The starting design is a 64-residue minibinder that lays two helices against a loop-rich surface of its target, 2-dehydro-3-deoxy-phosphogluconate aldolase. All structures and binding effects described here are computed, not measured.

Target sequence: MNEILQKIQKIGIVPVIKLDDAKDAKPLAKALCEGGLPCAEVTFRTACAAEAIKIMSTEFPEMLVGAGTVLTTQQVDEAVEAGAKFIVSPGLNPKVVKYCVDKGIPVTPGTTNPSDIEQAIELGLDVVKFFPAEAAGGLNMIKSMAAPYVNMKFMPTGGINASNLTSYLDFPKIIACGGSWMVNDALVKAGKFDEITRLTKEAVTNMLGFEVRHVGINAANETEADATATAFEKMFGFEKKVGSSSIFAGLGVEVMKTPYLGAHGHIAVATNYIERAKFHLEMQGFKFDEATAKRDDKGTLKAIYFEGELSGFAVHLVQK

Starting design: DFYREAASIYRRRRRIRRAYAEAGAGDSEDLREKRAEAERWIQRQTARLERDYRRTNPDFRGLR

On the binder's first helix, Arg12 forms a salt bridge with target Glu309, while Arg15, Ala19 and Tyr20 gather around target Pro259. On the second, Lys34 and Glu37 meet target Tyr260, Trp41 rests on a patch that includes target Leu261, and Arg44 and Arg48 pair with target Asp289 and Glu307, respectively.

Each mutant is built from and compared with the reference, the best design so far. Residues belong to the binder unless marked as the target's.

## Mutant 1: Arg12Gln

Besides pairing with target Glu309, Arg12 lies against target Gly262 and Ala263. Arg12Gln is likely an improvement, and the mutant becomes the reference.

Gln12 still touches target Ala263 and replaces the salt bridge with a hydrogen bond. Elsewhere, Gln45 gains a hydrogen bond to the backbone of target Gly308. A shorter, neutral amide may suit this loop better than a long, charged side chain.

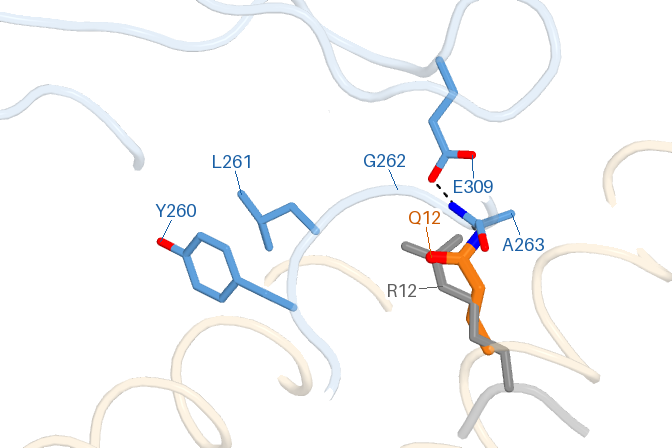
Arg12Gln beside target Tyr260 through Ala263 and Glu309, with the old side chain in gray, the new one in orange and target residues in blue. Dashes in these pictures mark polar contacts in a single prediction; the description keeps to bonds found in a majority of the models.

## Mutant 2: Glu5Arg, Ile9Leu

Glu5 and Ile9, on the first helix, have no lasting contact with the target. The double mutant should, by prediction, bind more avidly than the reference, and both substitutions are kept.

Neither new residue engages the target steadily. Trp41 shifts its contacts from target Asp289, Thr292 and Gly308 to target Gly262 and Glu309, and Arg48 pairs with target Glu307 as it does in the starting design. The benefit may be indirect, and cannot be assigned to either substitution.

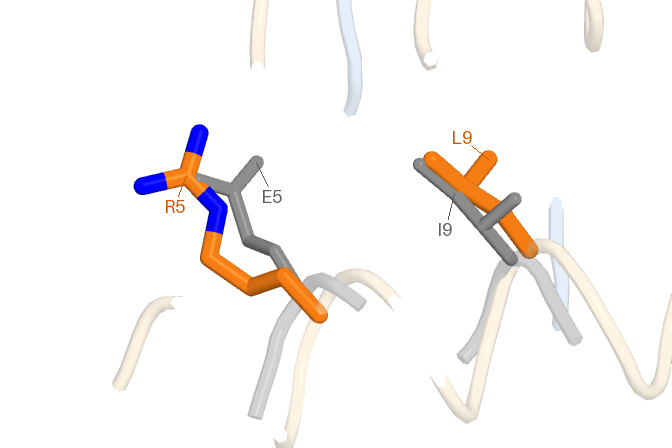
Glu5Arg and Ile9Leu, with no target residue near enough to be drawn.

## Mutant 3: Ala19Leu, Asp30Glu, Arg35Leu, Arg44Lys

Ala19 touches target Pro259, Asp30 and Arg35 hydrogen-bond to target Ser244 and Thr258, respectively, and Arg44 pairs with target Asp289. Together, these substitutions are expected to weaken binding greatly, so the reference stands.

The mutant cannot be placed reliably on the target, leaving no contacts from which to identify a cause.

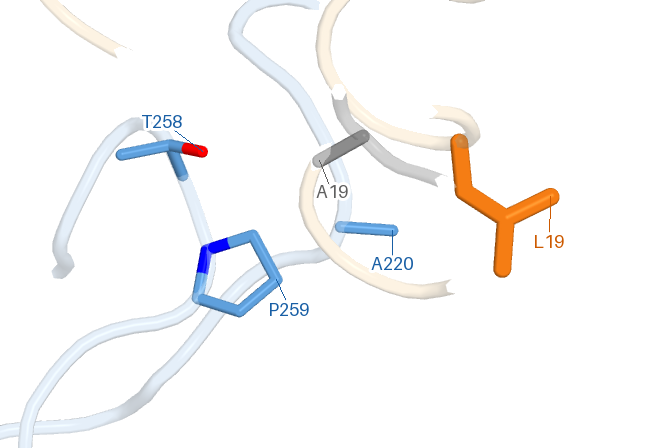
Ala19Leu, with the mutant overlaid on the reference pose, near target Ala220, Thr258 and Pro259.

## Mutant 4: Asp30Leu, Arg44His

These second-helix substitutions replace the hydrogen-bond partner of target Ser244 and the salt-bridge partner of target Asp289. In the model, the pair seems highly unfavorable to binding, and it is set aside.

Leu30 touches target Ser244 and Ser245, but its side chain cannot hydrogen-bond. His44 only grazes target Asp289 and Glu307. Losing either polar interaction could account for the decline.

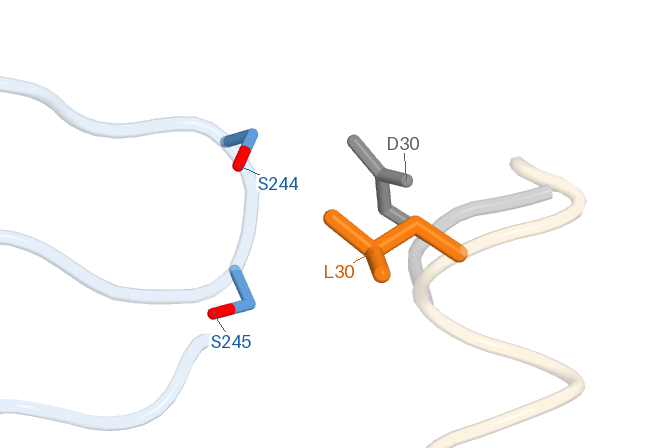
Asp30Leu beside target Ser244 and Ser245.

## Mutant 5: Tyr10Lys, Ile16Val, Glu39Leu, Gln45Glu

Tyr10 and Glu39 make no stable target contact, Ile16 brushes target Pro259, and Gln45 rests against target Gly308. Per the model, this set probably enhances recognition of the target, and all four substitutions enter the reference.

Lys10 and Leu39 stay off the interface, and Val16 remains at its margin. Glu45 hydrogen-bonds to the backbone of target Gly308 but brings a like charge near target Asp289. These contacts do not clearly explain the gain.

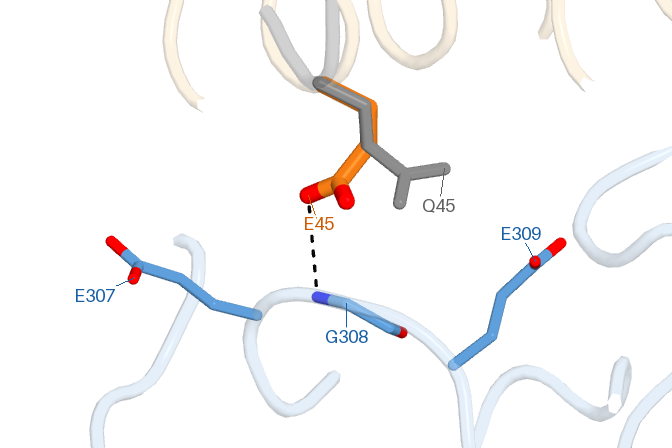
Gln45Glu beside target Glu307, Gly308 and Glu309.

## Mutant 6: Gln12Lys

Gln12 now hydrogen-bonds to target Glu309 and the backbone of target Ala263. Gln12Lys makes predicted binding much weaker, so glutamine stays.

Lys12 bonds instead to the backbone of target Tyr260 and Gly262, without pairing with target Glu309. Since glutamine outperforms both arginine and lysine, the site seems to prefer an amide, which can both donate and accept hydrogen bonds. A nearby acid does not guarantee that a positive charge helps.

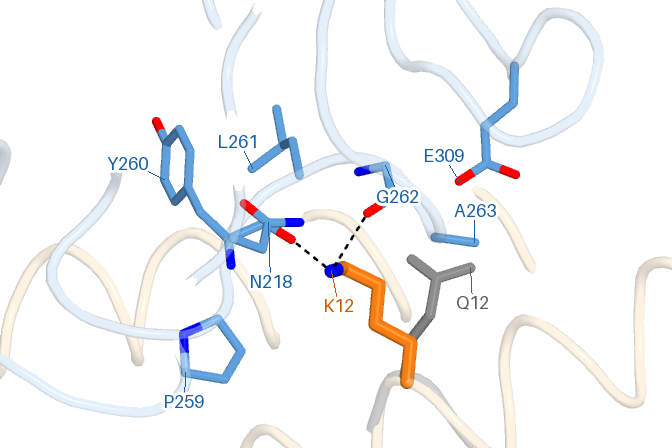
Gln12Lys among target Asn218, Pro259 through Ala263, and Glu309.

## Mutant 7: Ser8Thr, Arg15Lys, Arg35Lys, Glu45Asp

Ser8 skims target Ala263, Arg35 hydrogen-bonds to target Thr258, and Arg15 and Glu45 bond to the backbone of target Asn218 and Gly308, respectively. The combination is likely a setback and is not kept.

Lys15, Lys35 and Asp45 all lose their predecessors' hydrogen bonds, and Asp45 sits near the like charge of target Glu309. Thr8 makes only faint contact, while Gln12 trades its bonds for one to the backbone of target Tyr260. Preserving charge may not suffice when reach and shape change.

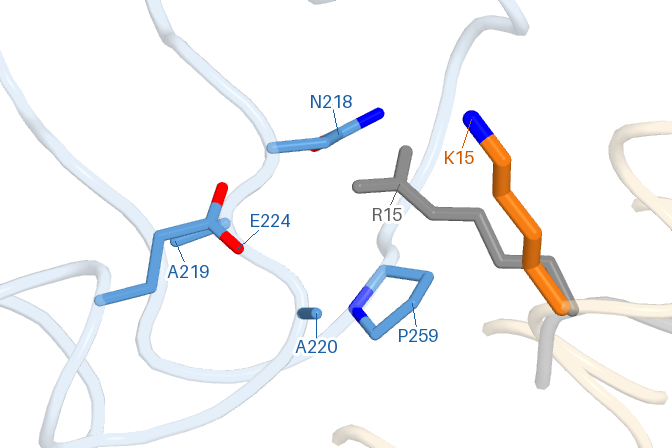
Arg15Lys near target Asn218, Ala219, Ala220, Glu224 and Pro259.

## Mutant 8: Ser8Tyr, Ala19Met, Asp30Gln, Leu31Asn

Leu31 nestles against target Glu222, Ser245 and Lys257, while Ser8, Ala19 and Asp30 face target Ala263, Pro259 and Ser244, respectively. This mutant is predicted to bind far less avidly than the reference and is dropped.

No dependable bound arrangement emerges, so contacts cannot tell us which substitution matters.

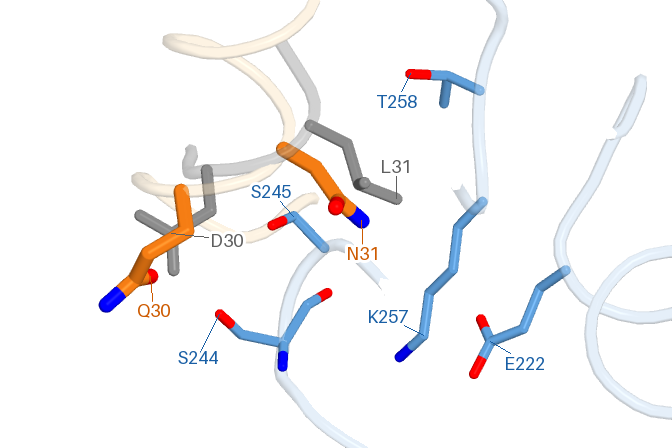
Leu31Asn and Asp30Gln with target Glu222, Ser244, Ser245, Lys257 and Thr258.

## Mutant 9: Ala19Phe, Arg48Pro

Ala19 sits against target Pro259, and Arg48 forms a salt bridge with target Glu307. The two substitutions are expected to weaken binding sharply, and neither is retained.

Phe19 spreads over target Ala220, Asn221, Thr258 and Pro259, while Arg35 loses its hydrogen bond to target Thr258. Pro48 gives up the salt bridge and, lacking a backbone amide hydrogen, may disturb the second helix. Crowding by the ring, the proline or both could be responsible.

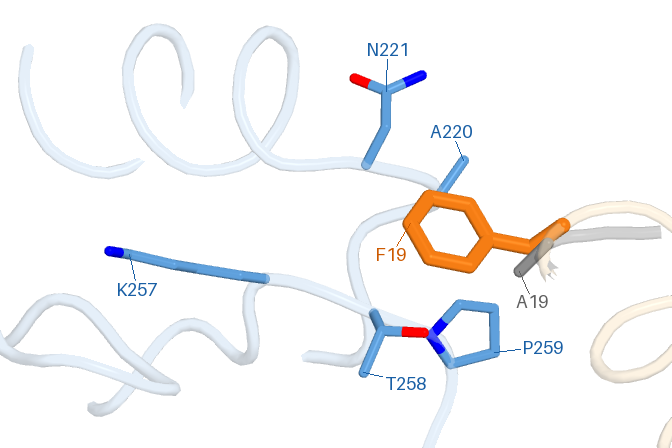
Ala19Phe near target Ala220, Asn221, Lys257, Thr258 and Pro259.

## Mutant 10: Glu45Tyr

Glu45 bonds to the backbone of target Gly308 and lies near the negative charge of target Asp289. Glu45Tyr seems inconsequential for modelled binding, and the reference keeps glutamate.

Tyr45 leans on target Gly308 and Glu309. Added packing and relief from repulsion may offset the lost hydrogen bond.

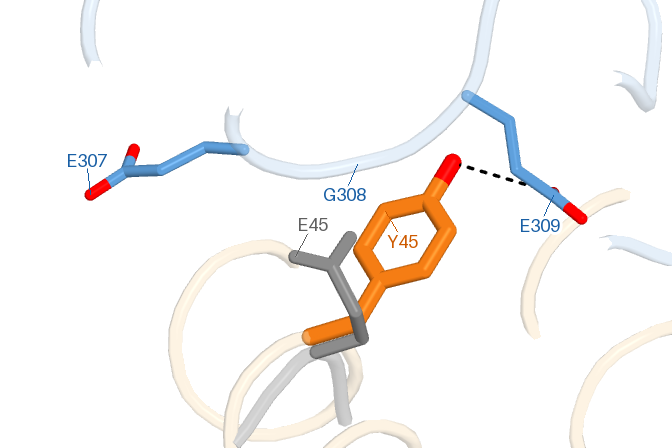
Glu45Tyr beside target Glu307, Gly308 and Glu309.

## Mutant 11: Ser8Arg, Ala38Ile

Ser8 lightly contacts target Ala263, and Ala38, on the second helix, sits against target Tyr260. Per the model, the pair probably impairs recognition severely, so the reference is unchanged.

Arg8 reaches target Ala263 and Gly312, Ile38 touches target Tyr260 and Leu261, and Tyr20 engages target Thr258 and Pro259. However, Gln12 and Asp30 lose their hydrogen bonds. The added bulk may shift the binder off its polar anchors.

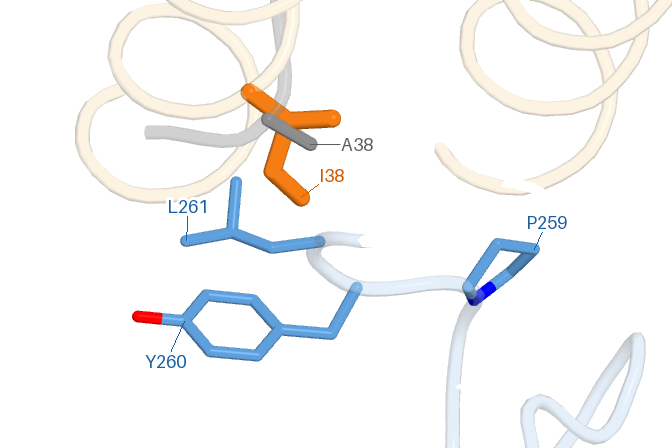
Ala38Ile beside target Pro259, Tyr260 and Leu261.

## Mutant 12: Leu31Trp, Ala38Gly

Leu31 contacts target Glu222, Ser245 and Lys257, and Ala38 meets target Tyr260. These substitutions make computed binding much weaker and are discarded.

Trp31 loses touch with target Ser245, Gly38 merely brushes target Leu261, and Arg35 no longer bonds to target Thr258. Tryptophan may fit poorly, while glycine removes packing and may loosen the helix. Their effects cannot be separated here.

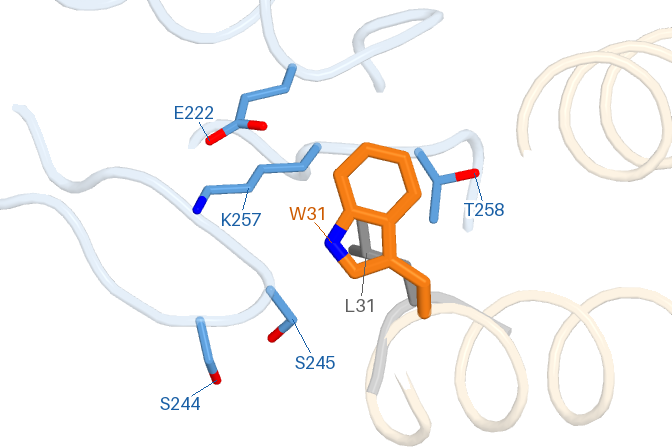
Leu31Trp among target Glu222, Ser244, Ser245, Lys257 and Thr258.

## Mutant 13: Arg35Ile

Arg35 both lies against target Thr258 and hydrogen-bonds to it. Arg35Ile is likely a setback, so arginine stays.

Ile35 preserves the packing but cannot make the bond, and Arg15 loses its packing against target Asn218. This single substitution suggests that the polar tip of Arg35 contributes, in keeping with the mutants carrying leucine or lysine there.

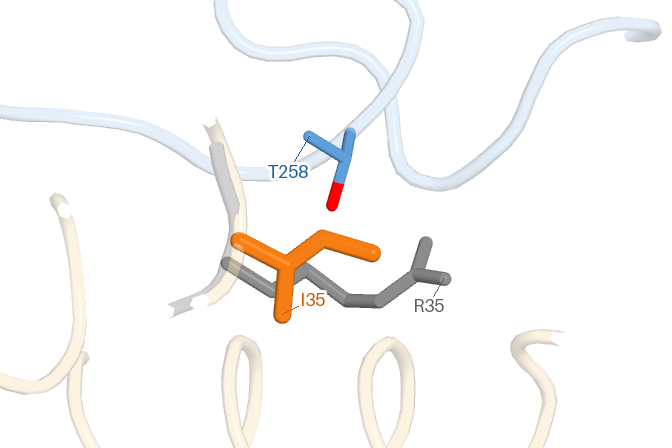
Arg35Ile beside target Thr258.

## Mutant 14: Ser8His

Ser8 lies at the edge of the interface, just reaching target Ala263. The Ser8His mutant is predicted to bind less avidly than the reference and is not adopted.

His8 finds no steady partner, and Gln12 loses its bond to the backbone of target Ala263. That bond also disappears in the mutants carrying Thr8 and Arg8, suggesting that larger residues here disturb Gln12, one helical turn away.

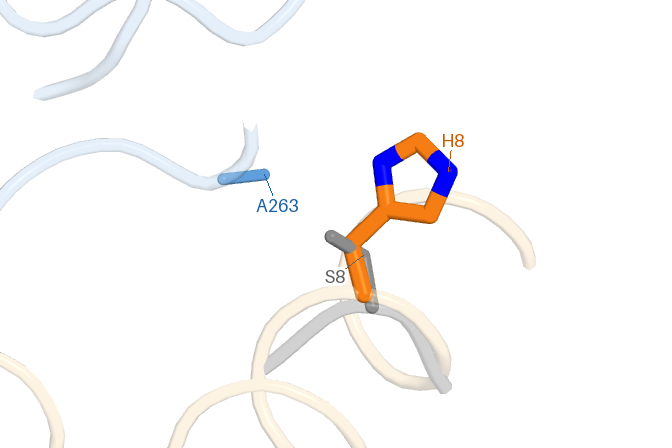
Ser8His near target Ala263.

## What this target wants from a binder

The best design is mutant 5, which carries Glu5Arg, Ile9Leu, Tyr10Lys, Arg12Gln, Ile16Val, Glu39Leu and Gln45Glu. It is predicted to bind far better than the starting design, with a confidently modelled interface.

Final design: DFYRRAASLKRQRRRVRRAYAEAGAGDSEDLREKRAEALRWIQRETARLERDYRRTNPDFRGLR

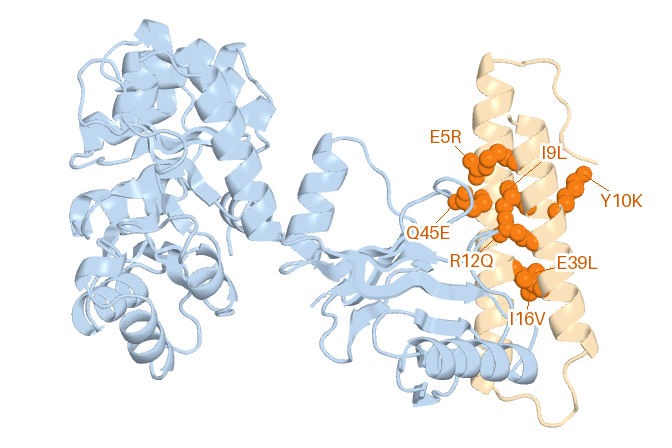
The final complex, with the target in pale blue, the binder in pale orange and side chains that differ from the start as orange spheres.

The predictions favor a binder that follows the target loop from Thr258 to Ala263 with well-placed hydrogen bonds. Gln12 serves target Ala263 and Glu309, and Arg35 serves target Thr258, both supported by single substitutions. Arg15 and Asp30 add bonds to target Asn218 and Ser244, while Arg44 and Arg48 supply long, positive side chains for target Asp289 and Glu307.

For packing, the predictions favor small alanines at 19 and 38 against target Pro259 and Tyr260, and a medium-sized leucine at 31, although this evidence comes from combined substitutions. Lys34, Glu37 and the aromatic Trp41 also line the loop but are never varied. Position 45 accepts glutamate or tyrosine.

The predictions argue against a positive charge at 12, a residue larger than serine at 8 and loss of the hydrogen bond at 35. More tentatively, they discourage extra bulk at 19, 31 or 38, shorter replacements for Arg15 or Arg44, replacing Asp30, and proline or glycine within the second helix.